The site on this HNH nuclease domain-containing protein from Anaeromicropila herbilytica poses a problem of mixed chemistry. Aromatic and aliphatic side chains lie among lysines and other polar groups, so a binder has to cover nonpolar surface without burying charges that have no partner. The binder here is a 74-residue minibinder. All structures and outcomes below are computed predictions, plausible but not verified by measurement.

Target sequence: MDTITLRNDLSVYRKILFNEFEEHTCFYCGKELDHGDIHVDHFIPWSFIKDDNLWNLVLSCPKCNLKKSDRLTPDLFVDNLIERNHMIIEKSAELISPSYQEKKLRLIYYWAKCNGYHDIWTPERKVHTLEKVQ

Starting binder sequence: EEEEENEKVFPIGDKLFDDFKDEILEKLEENGFNAEIEDDGLYIEVIPNAEKFNAKKKSAEELPQVVLKVIQQI

Co-folded model of the target and the binder:
């Protein structure tokens, strides 16, 4: 009935990530994701990394995806992504490139931060990492 | 950003480097660059070497991508 319009190759990654986890929440803000409004985001922006690897792809709500744009997040989210990738590797190791390493991800994030990606976008979550000091 | 021409490389965090530094330096030399790693990071100097490679043609804009590709390949 309906003609499926693929937005790009990322729709395959969206399905993979959705099926890998029982909870479907935005990687950045933790909001529950509806089946129809799930975006795939390059954690390290595509403008820098210029490829599509699952270890760098996360599910996000439309709001966070739009606001993050091509910016980096605070360091805490690197730890969250590493933990996410570890969970994928434990369950379905074939989905993550054998060249992926936790230390490489950290190094690539830092390298981006040093090379033009200085604008840090902080999700609107009210977690302890954003307490303003008074 | 206070950088001199093409010799500026931002520091990389303490221990992130140790596992990869030899391979990064080796791959950079293969691409026509000499690099020195200081205590607090990777510093990359674009050393002119017209006899070996045309490393002078790499601009500061290209250097981060060269390093990124090296990191991804190790």
């Amino acid at each position: 009935m309906d003609t499926i319009t693929l937005r790009n190759d990322l729709s395959v990654y969206r399905k993979i990530l959705f099926n890998e986890f029982e909870e479907h929440t935005c990687f950045y803000c933790g909001k529950e994701l509806d089946h129809g409004d799930i975006h795939v985001d390059h954690f390290i922006p595509w403008s820098f990394i210029k490829d599509d690897n699952l270890w760098n792809l996360v599910l996000s709500c439309p709001k966070c995806n739009l606001k993050k744009s091509d910016r980096l997040t605070p360091d805490l989210f690197v730890d969250n992504l590493i933990e996410r990738n570890h969970m994928i590797i434990e369950k379905s190791a074939e989905l993550i490139s054998p060249s992926y390493q936790e230390k490489k991800l950290r190094l690539i994030y830092y390298w981006a931060k040093c090379n033009g990606y200085h604008d840090i976008w902080t999700p609107e979550r009210k977690v302890h990492t954003l307490e303003k000091v008074q | 950003e206070e950088e001199e021409e093409n010799e500026k490389v931002f520091p990389i965090g303490d221990k992130l480097f140790d596992d990869f530094k030899d391979e990064i330096l080796e791959k950079l030399e293969e691409n026509g660059f000499n690099a020195e790693i200081e205590d607090d990071g990777l510093y990359i100097e674009v050393i002119p070497n017209a006899e070996k490679f045309n490393a002078k043609k790499k601009s500061a804009e290209e250097l981060p991508q060269v390093v990124l590709k090296v990191i991804q390949q190790i």

Each design is made from the working design, the best one so far, and compared with it. Residues belong to the binder unless identified as the target's.

## Design 1

With F10I, K15N, I44V and Q72L, affinity for the target will probably stay put. On helix 2, position 72 trades a hydrogen bond to target D51 for nonpolar contact with target I49 and W55. Position 10 shifts from target N115 to target W111, while N15 and V44 make no lasting contact. Gains and losses may cancel, and the starting sequence is retained.

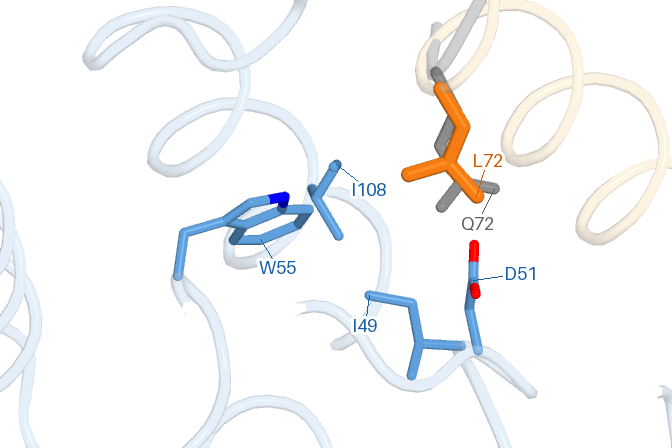
Q72L is shown with target I49, D51, W55 and I108, with the old side chain gray, the new one orange and target residues blue. In every panel, a dashed line is a polar contact in that particular model; the text follows the consensus of the predictions, so the two can differ.

## Design 2

There is reason to expect that L16G and V67T make binding much weaker. In the working design, L16 on helix 1 lies against target R106 and L107, and V67 on helix 2 against target W111. The variant cannot be placed reliably, so its contacts are unknown. Both substitutions reduce nonpolar surface and helix propensity, so either could be responsible. Neither is kept.

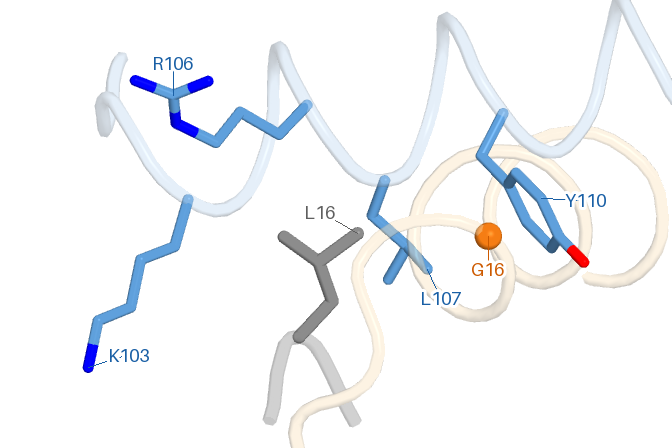
L16G is overlaid on the earlier design's pose, beside target K103, R106, L107 and Y110.

## Design 3

Benchmarked against the working design, the P64A variant ranks higher for predicted binding. This helix 2 position keeps its backbone hydrogen bond to target W111 and its contact with target N115. Alanine also settles against the tryptophan, as does binder F17. Replacing the rigid proline ring plausibly allows a closer fit, and P64A is carried forward.

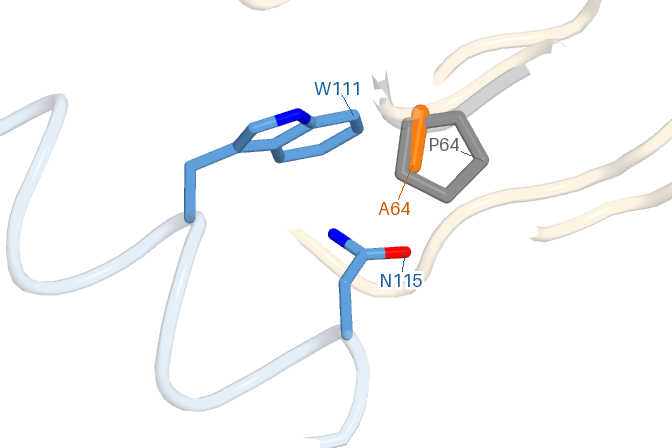
P64A is shown with target W111 and N115.

## Design 4

With F10L, I12K, V67S and Q72M, affinity will probably fall sharply. Positions 10 and 12 lose their contacts, including those with target W111, and S67 puts a hydroxyl where valine offered that ring a methyl group. M72 meets target I49 and forms a backbone hydrogen bond to target K104. Poorer nonpolar cover of the tryptophan may outweigh these gains, and the set is discarded.

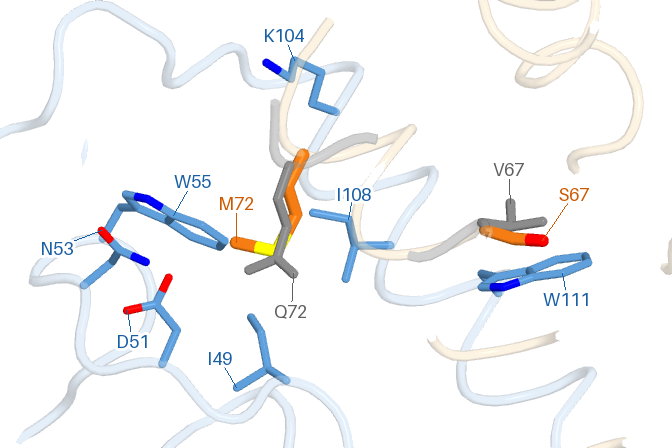
Q72M and V67S are shown with target I49, D51, N53, W55, K104, I108 and W111.

## Design 5

Together, F10L, I44L, E61L and L68A are expected to strengthen binding. L44 on strand 3 now reaches target W111, which L10 still touches. On helix 2, L61 meets target F48 where glutamate had no stable partner, while the smaller A68 keeps target F48 and releases target I108. Binder P11 and Q65 also gain contacts. Better enclosure of both aromatic rings is a plausible cause, although no substitution is isolated. All four enter the working design.

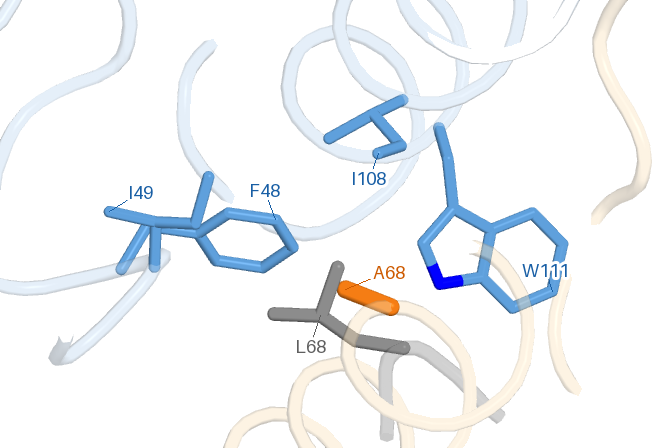
L68A is shown with target F48, I49, I108 and W111.

## Design 6

Against the working design, the variant with I12L, F20H, K69Q and Q72Y ranks far lower for predicted binding. F20 spans target K103, K104 and L107, whereas the smaller, more polar histidine retains only the leucine. Y72 keeps target N53 and W55 but loses target I49, S99 and I108. L12 presses closer to target W111, and Q69 hydrogen-bonds to the backbone of target I49. The lost coverage may contribute, and none of the four is kept.

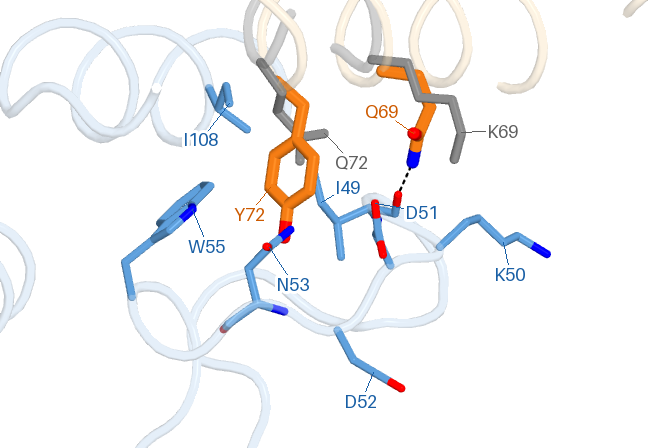
Q72Y and K69Q are shown with target I49, K50, D51, D52, N53, W55 and I108.

## Design 7

In the event of L10I, P11K, D14E and Q65E, affinity will probably decrease greatly. Glutamate at 65 forms a salt bridge with target K50 but cannot donate glutamine's hydrogen bonds to the backbone of target S47 and F48. K11 loses proline's packing against target C114 and N115, and E14 leaves target Y110, although I10 adds target N115. The new contacts apparently fail to compensate, and the working design stands.

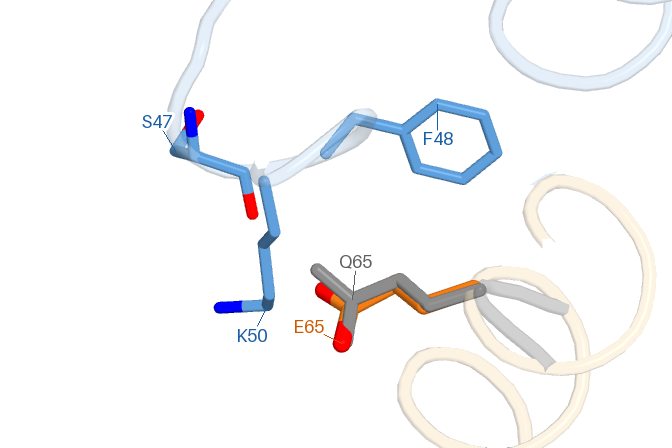
Q65E is shown with target S47, F48 and K50.

## Design 8

There is reason to expect that P48A weakens binding. Neither residue at this strand 3 position contacts the target consistently. Elsewhere, P11 loses its packing against target N115, and L42 replaces L44 against target W111. The effect is presumably indirect, perhaps through proline's restraint of the backbone. The proline stays.

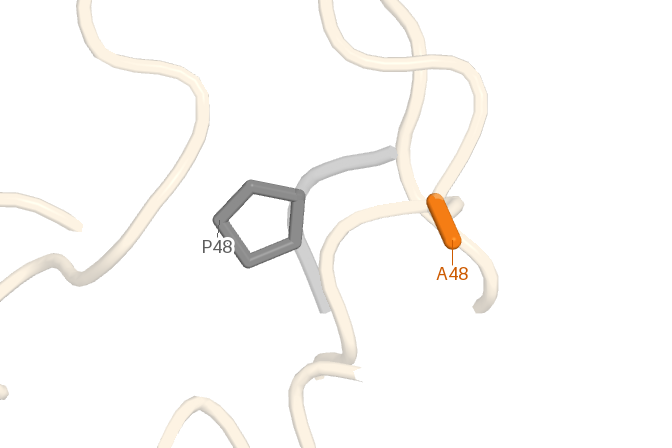
P48A is shown with the old binder overlaid on the new pose and no target residue near enough to draw.

## Design 9

Compared with the working design, the K8H and D19E variant ranks higher for predicted binding. On helix 1, E19 preserves the salt bridge to target K103 and also rests against that lysine, as its extra methylene might allow. Loop position 8 has no regular partner before or after. The contacts point toward D19E, but the two substitutions are not separated, and both are carried forward.

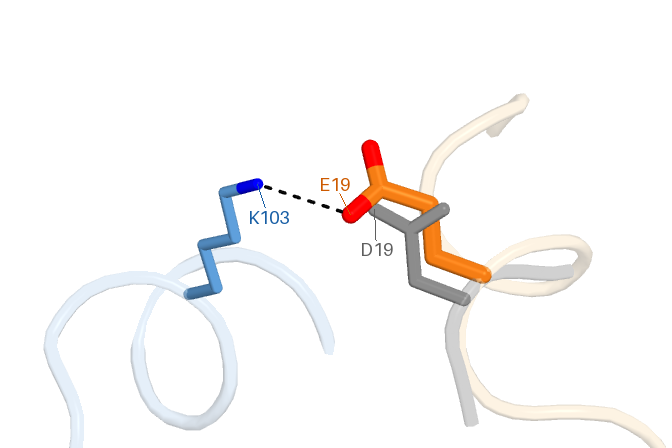
D19E is shown with target K103.

## Design 10

With I12L alone, affinity will probably drop steeply. Isoleucine in this loop only grazes target W111. Leucine contacts it more fully, but neighboring P11 loses its backbone hydrogen bond to target N115. Isoleucine's particular shape may support the loop in a way that added contact cannot replace, so I12 is retained.

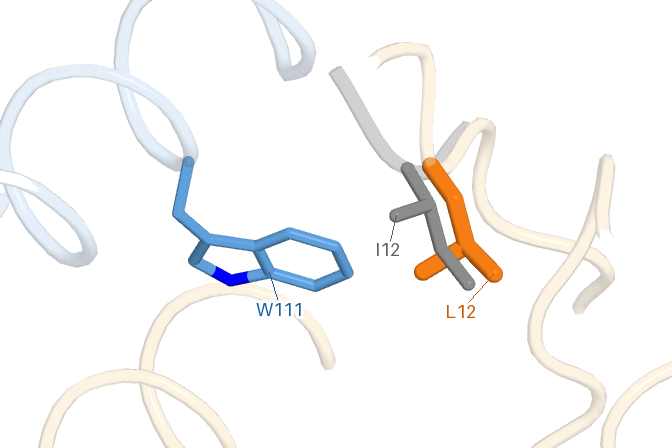
I12L is shown with target W111.

## Design 11

E1Q and G13P are expected to make binding neither stronger nor weaker. Position 1 stays off the interface. Where G13 merely brushes target C114, proline meets target Y110, W111 and C114. However, D14 loses target Y110, and L42 takes over from L44 at target W111. The exchange appears roughly even, and neither substitution is adopted.

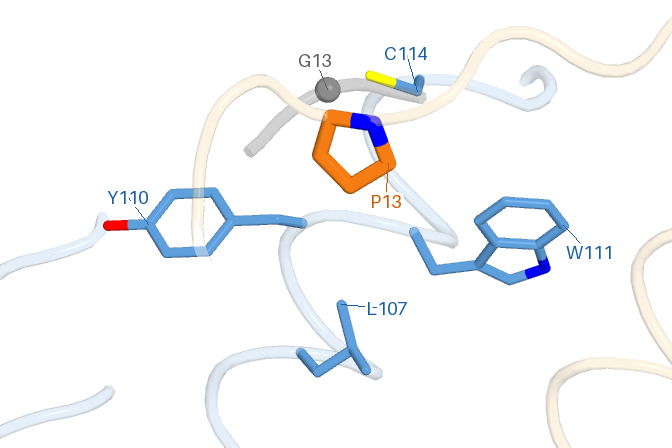
G13P is shown with target L107, Y110, W111 and C114.

## Design 12

Benchmarked against the working design, the variant with I12T, D14E, L44F and A64G ranks far lower for predicted binding. Lacking a methyl group, G64 loses target F48 and N115, though its backbone hydrogen bond to target W111 survives. E14 and F44 keep their predecessors' partners, but T12 and L10 lose target W111, and P11 loses its hydrogen bond to target N115. Both the loop and helix 2 may be at fault, and the set is dropped.

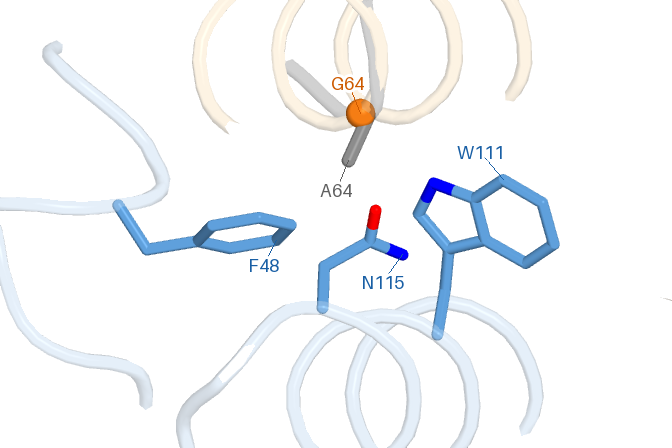
A64G is shown with target F48, W111 and N115.

## Design 13

With I12M, G13A, L61H and Q65I, affinity will probably decrease substantially. I65 touches target F48 and K50, but its side chain cannot hydrogen-bond to the target backbone. H61 leaves target F48 for target Y117. In the loop, M12 makes no sustained contact, and A13 replaces D14 against target Y110. A looser hold around the target phenylalanine is one plausible contributor. The working design is unchanged.

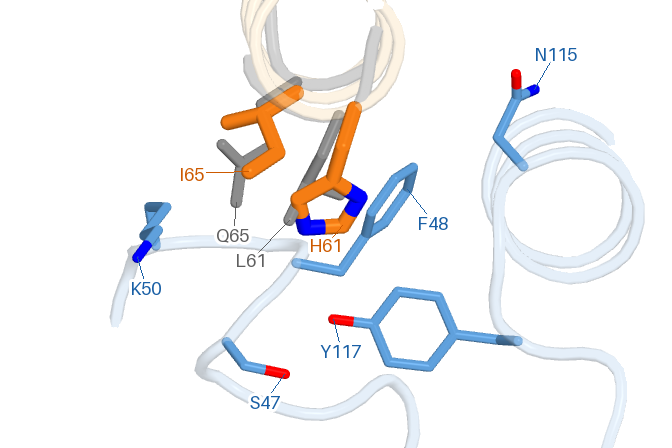
Q65I and L61H are shown with target S47, F48, K50, N115 and Y117.

## Design 14

There is reason to expect that N34D leaves binding about the same. This strand 2 position lies outside the interface as either amide or acid, so the added charge probably has little to interact with on the target. N34 is retained.

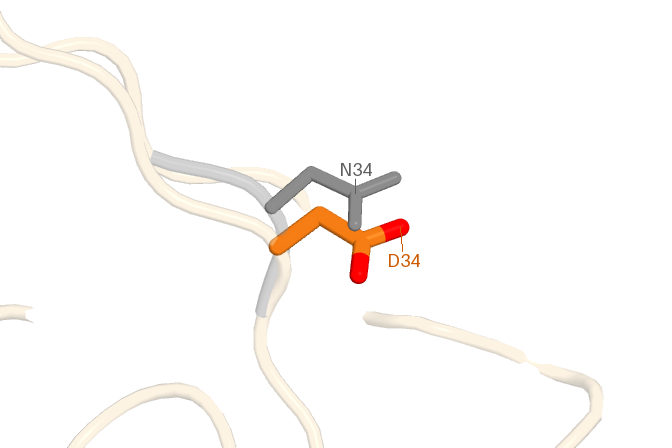
N34D is shown with no target residue close enough to draw.

## Design 15

Relative to the working design, the L10F variant ranks lower for predicted binding. Both side chains contact target W111 from strand 1, but with phenylalanine, P11 loses target C114 and N115, including the backbone hydrogen bond. The larger ring may push its neighbor out of position. Leucine is kept.

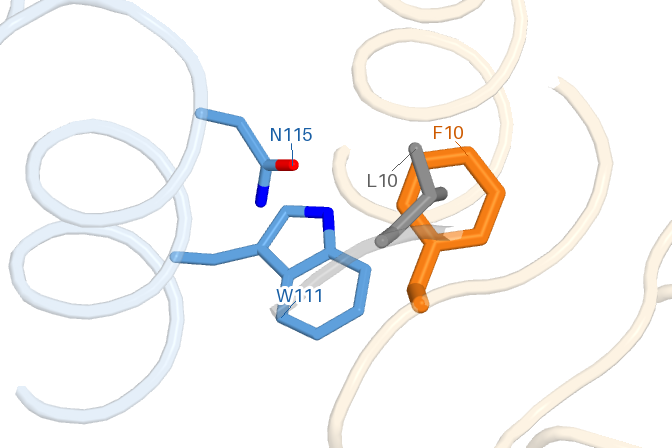
L10F is shown with target W111 and N115.

## Design 16

In the event of D14K, affinity will probably decrease. The loop aspartate lies against target Y110, whereas lysine finds no stable partner. P11 also loses packing against target C114 and N115, and F20 against target K104. The longer, oppositely charged side chain may unsettle the loop, and it is not adopted.

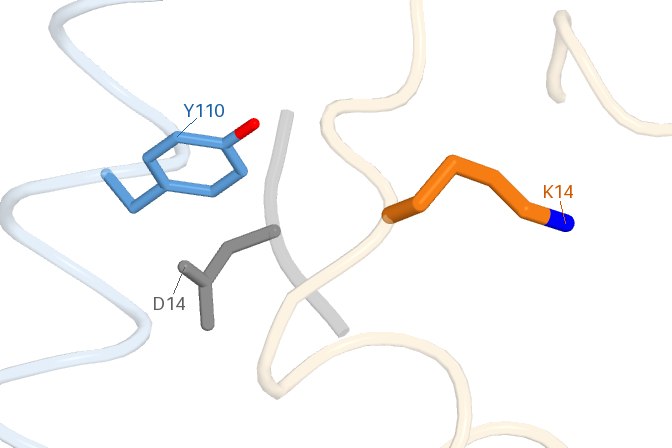
D14K is shown with target Y110.

## Design 17

G13P with K21E is expected to leave binding essentially unchanged. Proline again reaches target Y110, W111 and C114, and D14 again loses the tyrosine, which K15 now touches. Position 21 on helix 1 remains away from the interface. Contacts seem to be redistributed without net gain, and the pair is not carried forward.

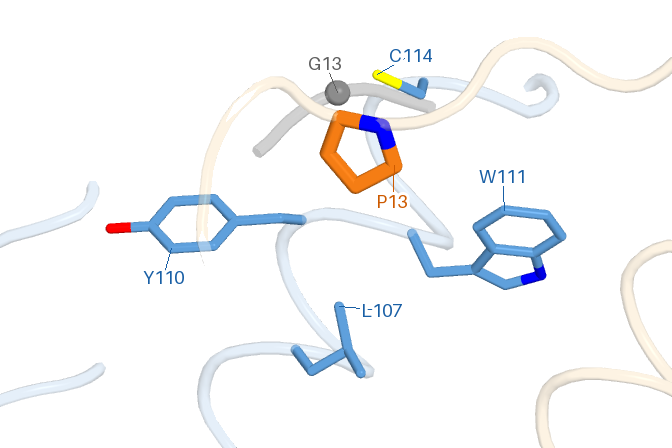
G13P is shown beside target L107, Y110, W111 and C114.

## Design 18

Against the working design, the L10V and L16K variant ranks far lower for predicted binding. L16 lies against target K103, R106 and L107, and lysine loses all three, plausibly because it offers a poorer nonpolar fit and brings positive charge to a basic patch. V10 keeps target W111 and adds target L107, but P11 loses target N115 and D14 loses target Y110. Either substitution could contribute, and neither is kept.

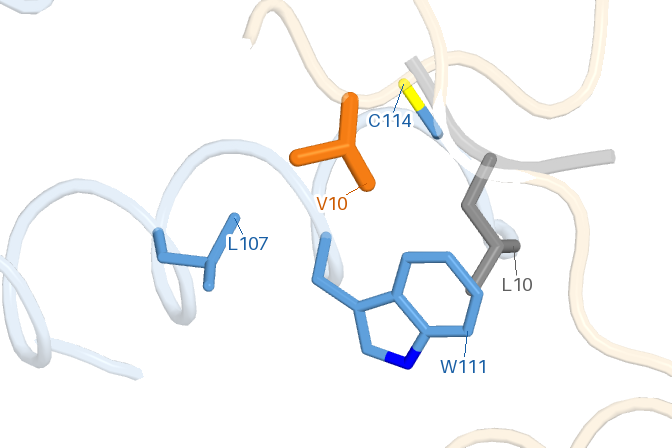
L10V is shown with target L107, W111 and C114, with the old binder overlaid on the new pose.

## The final design

Design 9 is the best overall. It carries K8H, F10L, D19E, I44L, E61L, P64A and L68A, ranks far above the starting binder for predicted binding, and has a confidently modelled interface.

Final binder sequence: EEEEENEHVLPIGDKLFDEFKDEILEKLEENGFNAEIEDDGLYLEVIPNAEKFNAKKKSALELAQVVAKVIQQI

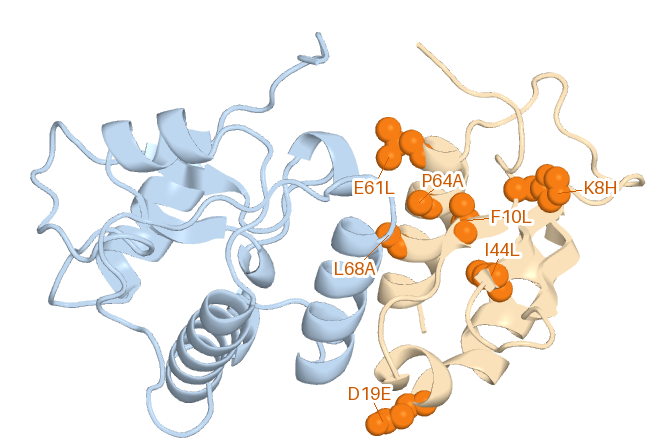
The final complex is shown with the target pale blue, the binder pale orange and side chains that differ from the start as orange spheres.

## What the predictions favor

The predictions favor nonpolar cover for two target rings: binder L10, F17, L44 and V67 around target W111, and binder L61, A64 and A68 around target F48. Alanine is preferred to proline at 64, and leucine to phenylalanine at 10. Binder L16, F20 and I71 supply further hydrophobic side chains around target L107. The favored polar contacts are an acid at 19 facing target K103, a hydrogen-bond donor at 65 facing the backbone of target S47 and F48, and backbone hydrogen bonds from binder 11, 64 and 74 to target N115, W111 and K104, respectively.

The predictions also favor preserving P11, I12, D14 and P48. Every design that replaces I12 fares far worse, even though that residue hardly touches the target. Glycine or lysine at 16, histidine at 20, hydroxyl side chains at 67 and loss of the amide at 65 are best avoided, although this evidence comes only from combined substitutions. Added contact near target W111 brings no predicted benefit when it costs the interactions that binder P11 and D14 already make.